User: The target is the bacterial UPF0102 protein A2970_01120.

Target sequence: MSLYRKKTGNQGELDATVYLKGQGFSIIQKNYRTRFGEIDIVAEKNKTLYFIEVKTRSNDSKGKPYESINFYKLTHLKRASDMFLLQNNYKNYKLKLALISILRDRGEISFFDDLEI

Starting nanobody, numbered sequentially along its chain: QVQLVESGGGLVQAGGSLRLSCAASGRTSDIYMMAWFRRAPGKEREFVAAIYWDSGTTYYTDSVKGRFTISRDHAKNTVSLQMNSLRPEDTAVYYCAAESEDNQDSKELASWGQGTRVTVSA

Folding the sequences together gives this model.
Amino acid sequence: MSLYRKKTGNQGELDATVYLKGQGFSIIQKNYRTRFGEIDIVAEKNKTLYFIEVKTRSNDSKGKPYESINFYKLTHLKRASDMFLLQNNYKNYKLKLALISILRDRGEISFFDDLEI
Amino acid sequence: QVQLVESGGGLVQAGGSLRLSCAASGRTSDIYMMAWFRRAPGKEREFVAAIYWDSGTTYYTDSVKGRFTISRDHAKNTVSLQMNSLRPEDTAVYYCAAESEDNQDSKELASWGQGTRVTVSA
């Protein structure tokens, strides 16, 4: 049971974590959940705290990765990030919402850190 | 606990090819992903390619897709990077890295190699 879970874990989150660590980010927390939403990854680099959604697509070329961000999900990410900041003191940090897009069929990972808060 | 040793770097003309290799030794049984990163002079380290150890699923940064191929050899505990159609912009120190299942909450990847230099001349 645990072997299969270990083998079949959240592949998108694992890909994103390796990418982020290798790029010099520190992983603060994963899978932070509230009743209003969740944050897939909370990471830090250069006094900037990133609240990251990981989106895996198989994909359907109806738009660019950033155009596929569901407005509803971005709102939930914002609410979860507000809860995180109430429970954790990060004064003097810059704060960013970000997306890691994984295109499984193309084998690509992209990072978008200019999302509005 | 895991040692990574890169090889295969060198000097090559633009348009040429090189094959990098990374041998893993030590406690390798819990490695689930291996990757190549590179650092060009004056730049930050950047992701190049990664491969899941069990499934063989691969990922590449956009600038190398179609030119570079990552592969693994379970019997030898090695990962390789075949680099074709090399450009001067690919000049960098290339680092092999590994991530293990019990290291997922750590700040850094489980293991890094010392790097192998690739120089692509015009």

Reply: All structures and binding changes here come from computational predictions, and none is measured.

User: The first round puts aspartate in place of the binder's Glu101, a CDR3 residue with no steady target contact. Does that do anything to predicted binding?

Reply: Yes, it weakens it greatly. The variant cannot be placed on the target with confidence. Aspartate keeps the charge on a shorter side chain, and the contacts do not explain the loss.

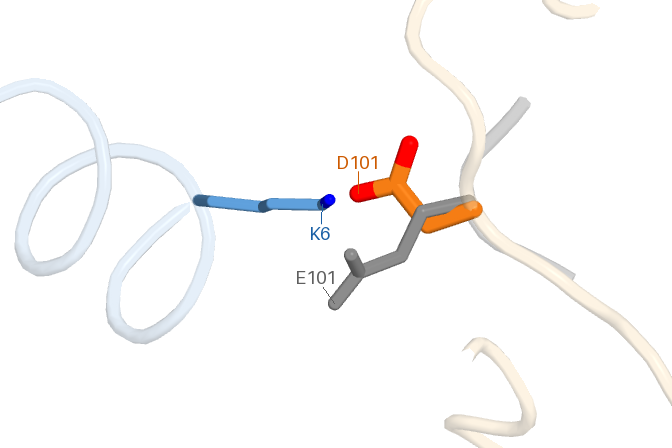
Aspartate (orange) in place of Glu101 (gray), overlaid on the earlier pose, with target Lys6 in blue. Here and below, any dashes link polar atoms that lie close in one sampled model; the text follows the consensus of the predictions, so the two can differ.

User: Binder Gln104 hydrogen-bonds through its backbone to target Lys21. Does glutamate in its place make a weaker binder?

Reply: Yes, a far weaker one is predicted, with no reliable pose. Glutamate could make the same backbone bond, so the added negative charge may be responsible.

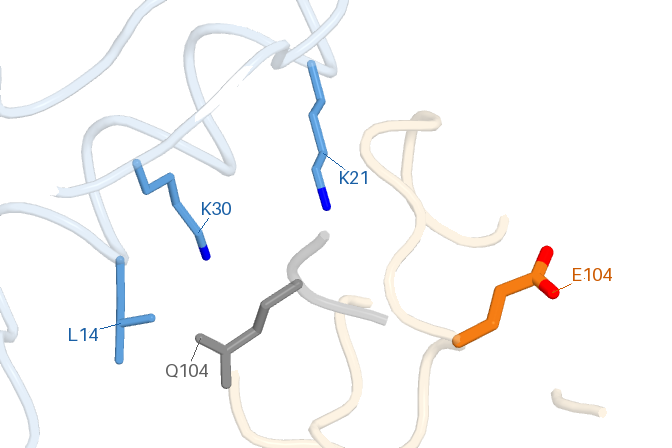
Glutamate in place of Gln104, overlaid on the earlier pose beside target Leu14, Lys21 and Lys30.

User: Take proline in place of Gln104, plus glutamate in place of Leu109, which rests against target Val18 and Lys21. Does this variant bind less or more avidly?

Reply: Far less avidly, by prediction. No convincing complex emerges. Proline could distort the loop and glutamate could bury a charge, but their effects cannot be separated.

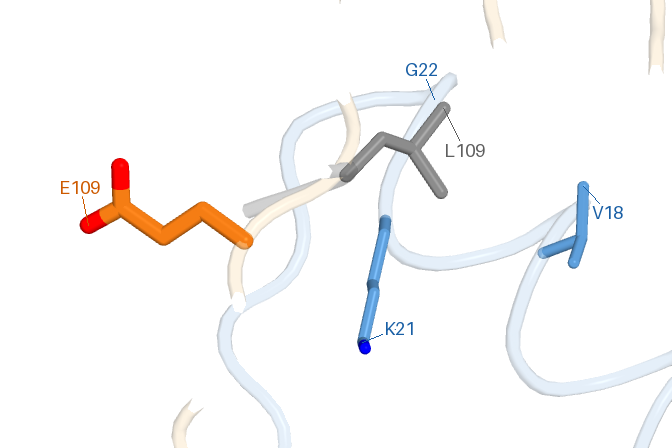
Glutamate in place of Leu109, overlaid on the earlier pose beside target Val18, Lys21 and Gly22.

User: Binder Lys107 lies against target Ser26. Would tyrosine there, with isoleucine in place of Gln104, strengthen the grip?

Reply: No, the modelled grip weakens. The pose is too uncertain to blame either change, and the starting sequence remains the working design.

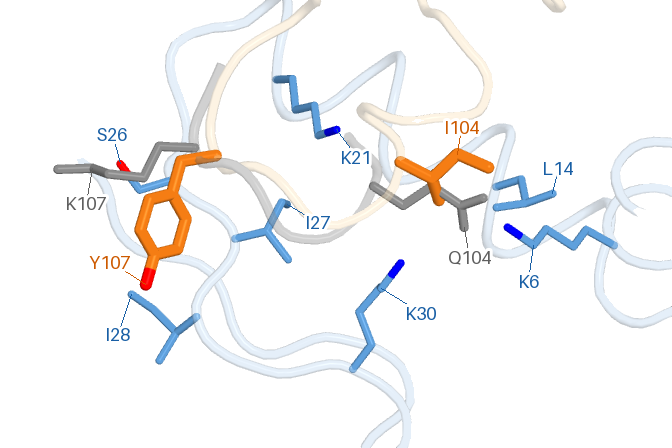
Isoleucine in place of Gln104 and tyrosine in place of Lys107, with target Leu14, Lys21 and Ser26.

User: In CDR2, Tyr59 hydrogen-bonds to target Asp15 and packs against it, Ile102, Gly107 and Ile109. How does binding shift, if at all, with histidine in its place?

Reply: Predicted binding shifts sharply downward. No dependable pose remains. Histidine's ring may hold its polar atoms in the wrong place for Asp15.

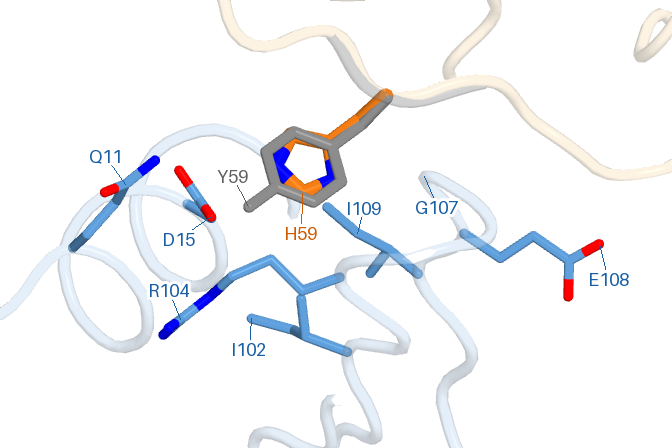
Histidine in place of Tyr59, overlaid on the earlier pose beside target Asp15, Ile102 and Ile109.

User: Binder Thr57 grazes target Gln11, while Lys107 meets target Ser26. Is arginine in place of both binder residues expected to increase affinity?

Reply: Yes, an increase is expected, and this becomes the working design. Arg107 adds a hydrogen bond to Ser26, and binder Phe37 gains contact with target Gln23. Arg57 sits near target Arg104, normally an unfavorable pairing of charges. Neither change can take the credit alone.

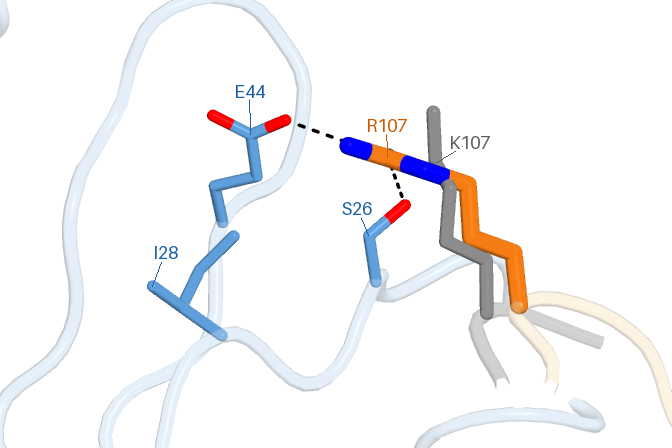
Arginine in place of Lys107, with target Ser26, Ile28 and Glu44.

User: Binder Glu108 only brushes target Lys21. Does arginine in its place affect binding at all?

Reply: Yes, predicted binding falls steeply. The binder's placement becomes uncertain. Reversing the charge may repel Lys21 or disturb the shape of CDR3.

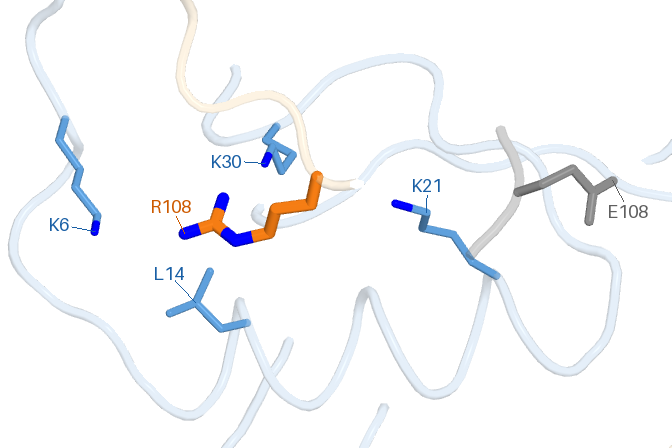
Arginine in place of binder Glu108, overlaid on the earlier pose beside target Lys21 and Lys30.

User: Binder Tyr59 now touches target Ile102, Arg104 and Gly107 while bonding to Asp15. Does asparagine in its place make a weaker binder?

Reply: No, a stronger one is predicted, and the change is kept. Asn59 retains the hydrogen bond to Asp15 and gives up the ring's packing. Given the histidine result, a well-placed polar group seems to matter more here than bulk.

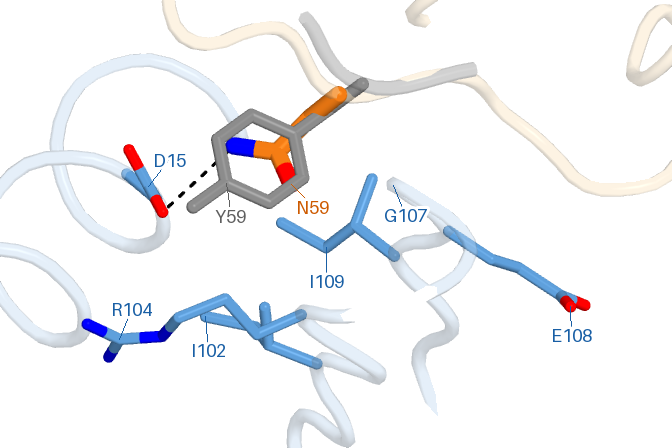
Asparagine in place of Tyr59, with target Asp15, Ile102, Arg104 and Gly107.

User: In the working design, Glu101 leans on target Lys7. With threonine in its place, does the nanobody bind less or more avidly?

Reply: Less avidly in the prediction, so glutamate stays. Thr101 has no lasting contact, perhaps because it is too short. Binder Asn59 gains target Ile109, but binder Phe37 and Leu109 lose target Gln23 and Gly22, respectively.

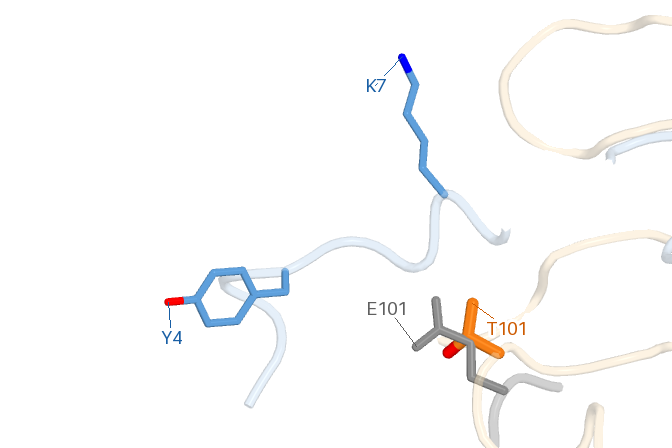
Threonine in place of Glu101, with target Tyr4 and Lys7.

User: Met33 in CDR1 sits against target Val18. Would phenylalanine in its place strengthen the grip?

Reply: No, the computed grip is much weaker. Phe33 reaches target Val18, Lys21 and Gly22, but the binder shifts. Despite some new contacts elsewhere, binder Phe37 leaves target Gly22 and Gln23, and binder Glu44 loses its salt bridge to target Lys45. The rigid ring probably cannot fit where flexible methionine does.

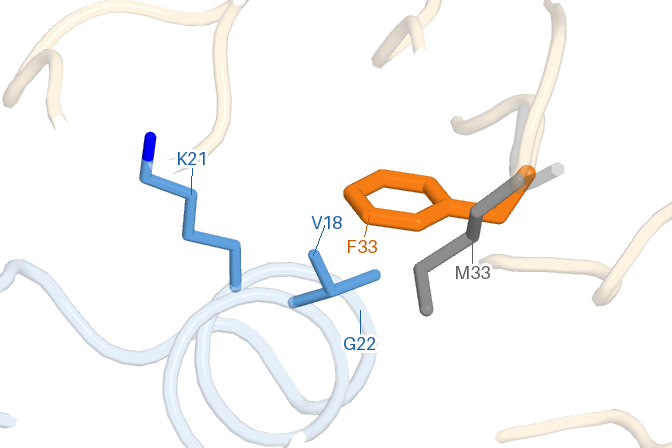
Phenylalanine in place of Met33, with the old binder overlaid on the new pose beside target Val18, Lys21 and Gly22.

User: How does binding shift, if at all, with tyrosine in place of Glu101, which contacts target Lys7?

Reply: It hardly shifts in the prediction, and glutamate is retained. Tyrosine also lies against Lys7. Since the shorter aspartate and threonine both fare worse, reach may count for more than charge.

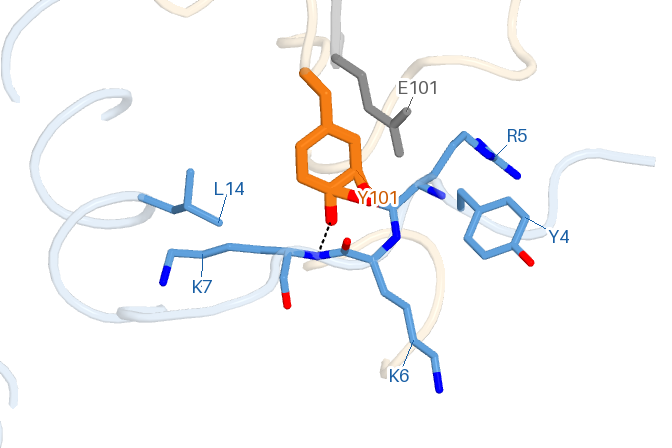
Tyrosine in place of Glu101, with target Tyr4, Lys6 and Lys7.

User: Binder Asp105 skims target Lys30, and binder Arg107 rests on target Ser26. Are tyrosine in place of Asp105 and leucine in place of Arg107 expected to increase affinity together?

Reply: No, a large decrease is expected. There is no trustworthy pose. Two more hydrophobic side chains may suit these polar neighbors poorly, though either change could dominate.

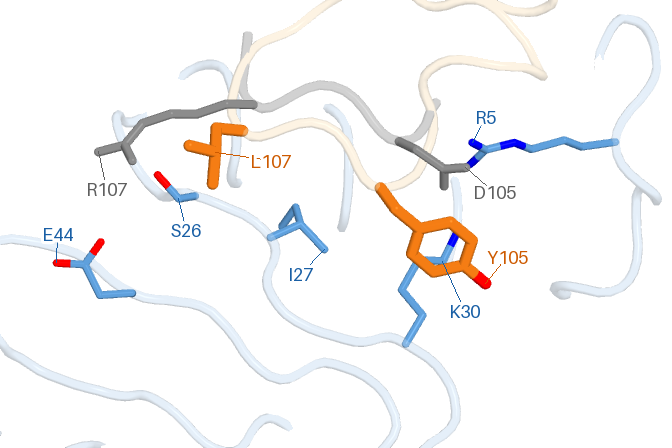
Tyrosine in place of Asp105 and leucine in place of Arg107, with target Ser26 and Lys30.

User: Binder Leu109 nestles against target Val18, Lys21 and Gly22. Does aspartate in its place do anything to binding?

Reply: Yes, it severely weakens predicted binding. The complex is no longer modelled with confidence. A short, charged side chain probably cannot cover this nonpolar patch of helix, which also fits the earlier variant carrying glutamate here.

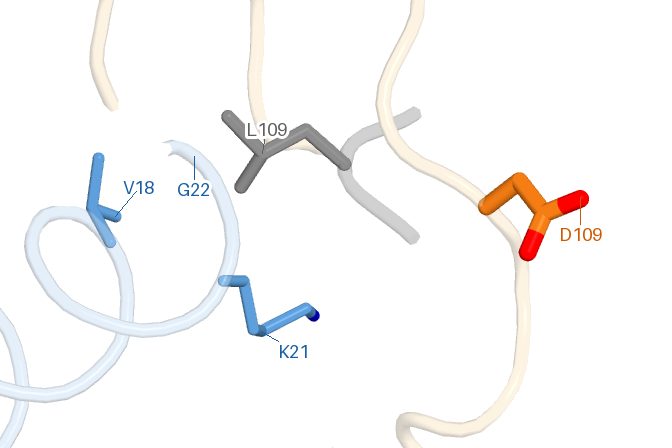
Aspartate in place of Leu109, overlaid on the earlier pose beside target Val18, Lys21 and Gly22.

User: Tyr52 in CDR2 packs against target Gln11 and Asp15, hydrogen-bonding to Asp15 and the Gln11 backbone. Does arginine in its place make a weaker binder?

Reply: No, the prediction is a stronger one, and Arg52 joins the working design. It keeps the packing and backbone bond at Gln11, adds a hydrogen bond to that residue's side chain, and forms a salt bridge with Asp15. Pairing opposite charges likely helps. Binder Met33 also gains contact with Asp15, and binder Asn59 with target Ile109.

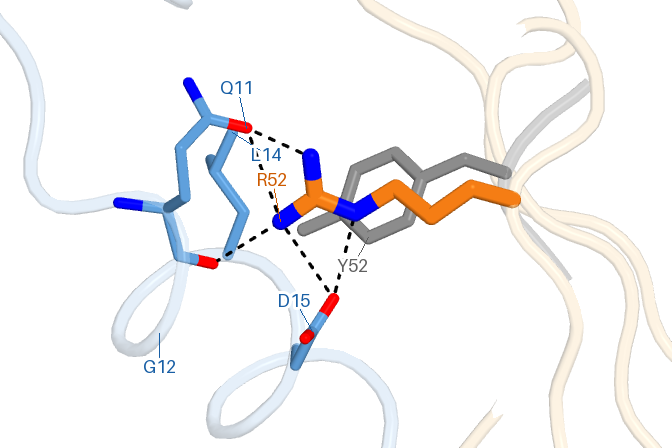
Arginine in place of Tyr52, with target Gln11, Gly12, Leu14 and Asp15.

User: Consider serine in place of Asp54, which grazes target Lys6, with leucine in place of Gln104, now only brushing target Leu14, Lys21 and Lys30. Is binding less or more avid?

Reply: About equally avid, as computed, so neither is kept. Ser54 has no stable contact, while Leu104 meets Leu14 and bonds through its backbone to Lys21. Binder Tyr32 gains a hydrogen bond to target Asp15, and binder Asp105 a salt bridge to Lys30. These extra contacts bring no evident net benefit.

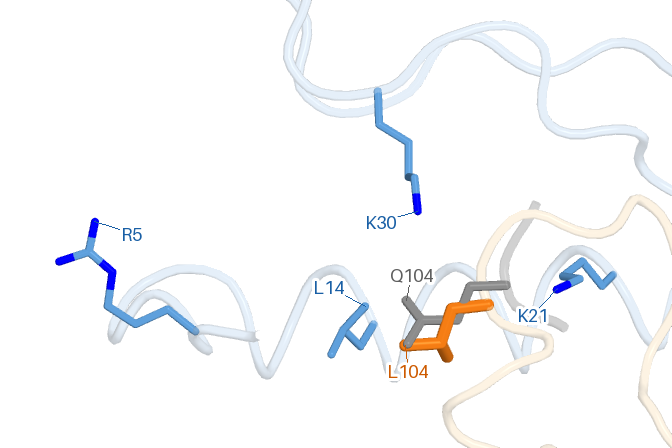
Leucine in place of Gln104, with target Leu14, Lys21 and Lys30.

User: Binder Asn59 bonds to target Asp15 and touches Ile109. Would tryptophan in its place strengthen the grip?

Reply: No, it weakens the predicted grip. Tryptophan spreads over target Asp15, Ile102, Arg104 and Gly107 but lacks the hydrogen bond, a plausible cause. Binder Asp62 also loses its packing against target Glu108. New contacts from binder Tyr32 to Asp15 and binder Gln104 to target Leu14 do not compensate.

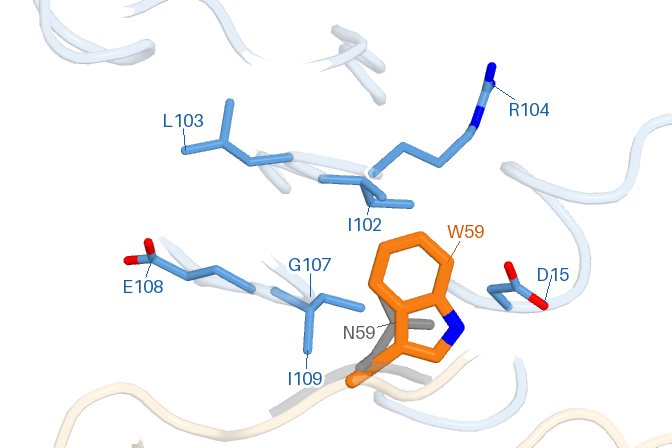
Tryptophan in place of Asn59, with target Asp15, Ile102, Arg104 and Gly107.

User: Binder Arg107 hydrogen-bonds to target Ser26. How does binding shift, if at all, with lysine back in its place?

Reply: No real shift is predicted, and arginine stays. Lysine touches Ser26 without the bond, so that bond seems dispensable. This hints that Arg57 contributes to the earlier paired gain, although the surrounding design now differs.

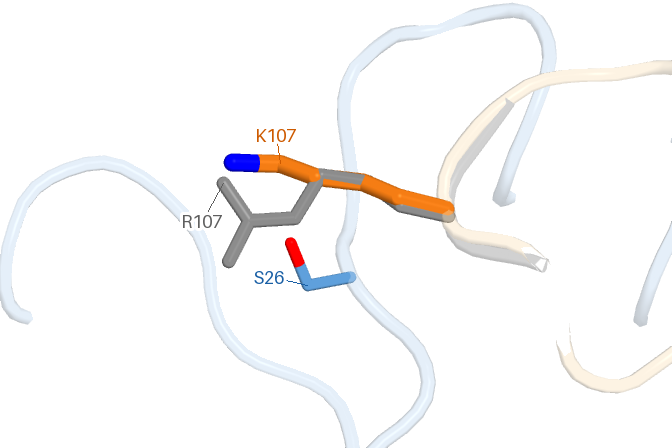
Lysine in place of Arg107, with target Ser26.

User: Glu99 in CDR3 lies against target Val18 and forms a salt bridge with Lys21. Is methionine in its place expected to increase affinity?

Reply: No, a steep decrease is expected. No credible pose is found. Methionine could still offer packing but cannot pair with lysine's charge, which suggests the salt bridge is important.

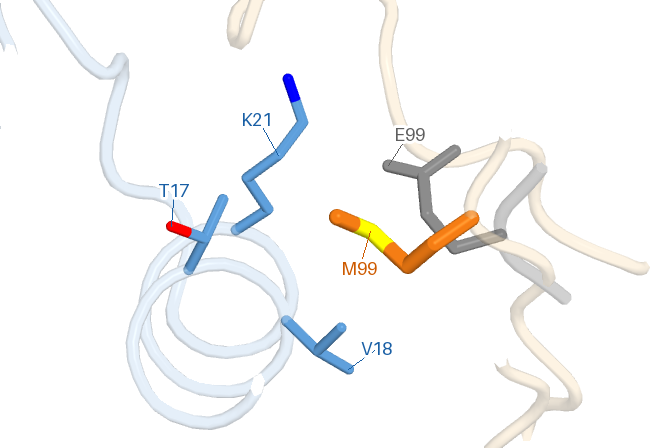
Methionine in place of Glu99, with target Thr17, Val18 and Lys21.

User: Binder Ser106 bonds through its backbone to target Lys21, and binder Leu109 covers target Val18, Lys21 and Gly22. Does tryptophan in place of Ser106, with glutamine in place of Leu109, do anything to binding?

Reply: Yes, modelled binding is far weaker, so neither is kept. The placement is unreliable. Tryptophan may crowd the loop, and glutamine may spoil the nonpolar contact, but their shares are unknown.

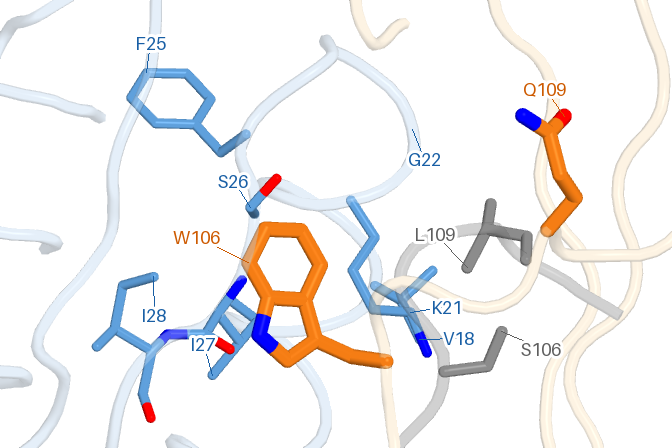
Tryptophan in place of Ser106 and glutamine in place of Leu109, overlaid on the earlier pose beside target Val18, Lys21 and Ser26.

User: Which design is best overall, and what does this target want from a binder?

Reply: The best carries Arg52, Arg57, Asn59 and Arg107. It is predicted to bind far better than the start, with a confidently modelled interface.

Its sequence is: QVQLVESGGGLVQAGGSLRLSCAASGRTSDIYMMAWFRRAPGKEREFVAAIRWDSGRTNYTDSVKGRFTISRDHAKNTVSLQMNSLRPEDTAVYYCAAESEDNQDSRELASWGQGTRVTVSA

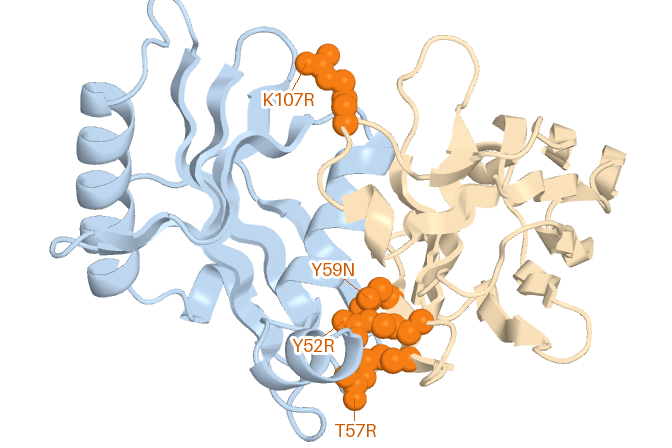
The whole final complex, with the target pale blue, the binder pale orange and side chains that differ from the start as orange spheres.

The predictions favor a binder that matches the target helix from Gln11 to Gln23. Target Asp15 is best served by a positive partner, binder Arg52, and a compact hydrogen-bonding one, Asn59. Target Lys21 takes a salt bridge from binder Glu99 and backbone bonds from Asn103 and Ser106. Target Val18 suits the nonpolar, nonaromatic side chains of binder Met33 and Leu109.

The framework extends the interface. Binder Phe37, Phe47 and Trp112 cover target Tyr19, Gly22 and Gln23, binder Glu44 pairs with target Lys45, and binder Tyr60 makes backbone bonds to the target strand at Gly107 and Ile109.

On the binder, the predictions also favor a long side chain at 101 and accept arginine or lysine at 107. They argue against phenylalanine at 33, histidine or tryptophan at 59, an acid at 104 or 109, removing the charge at 99 and reversing it at 108. Above all, they favor well-matched chemistry over simply adding contacts.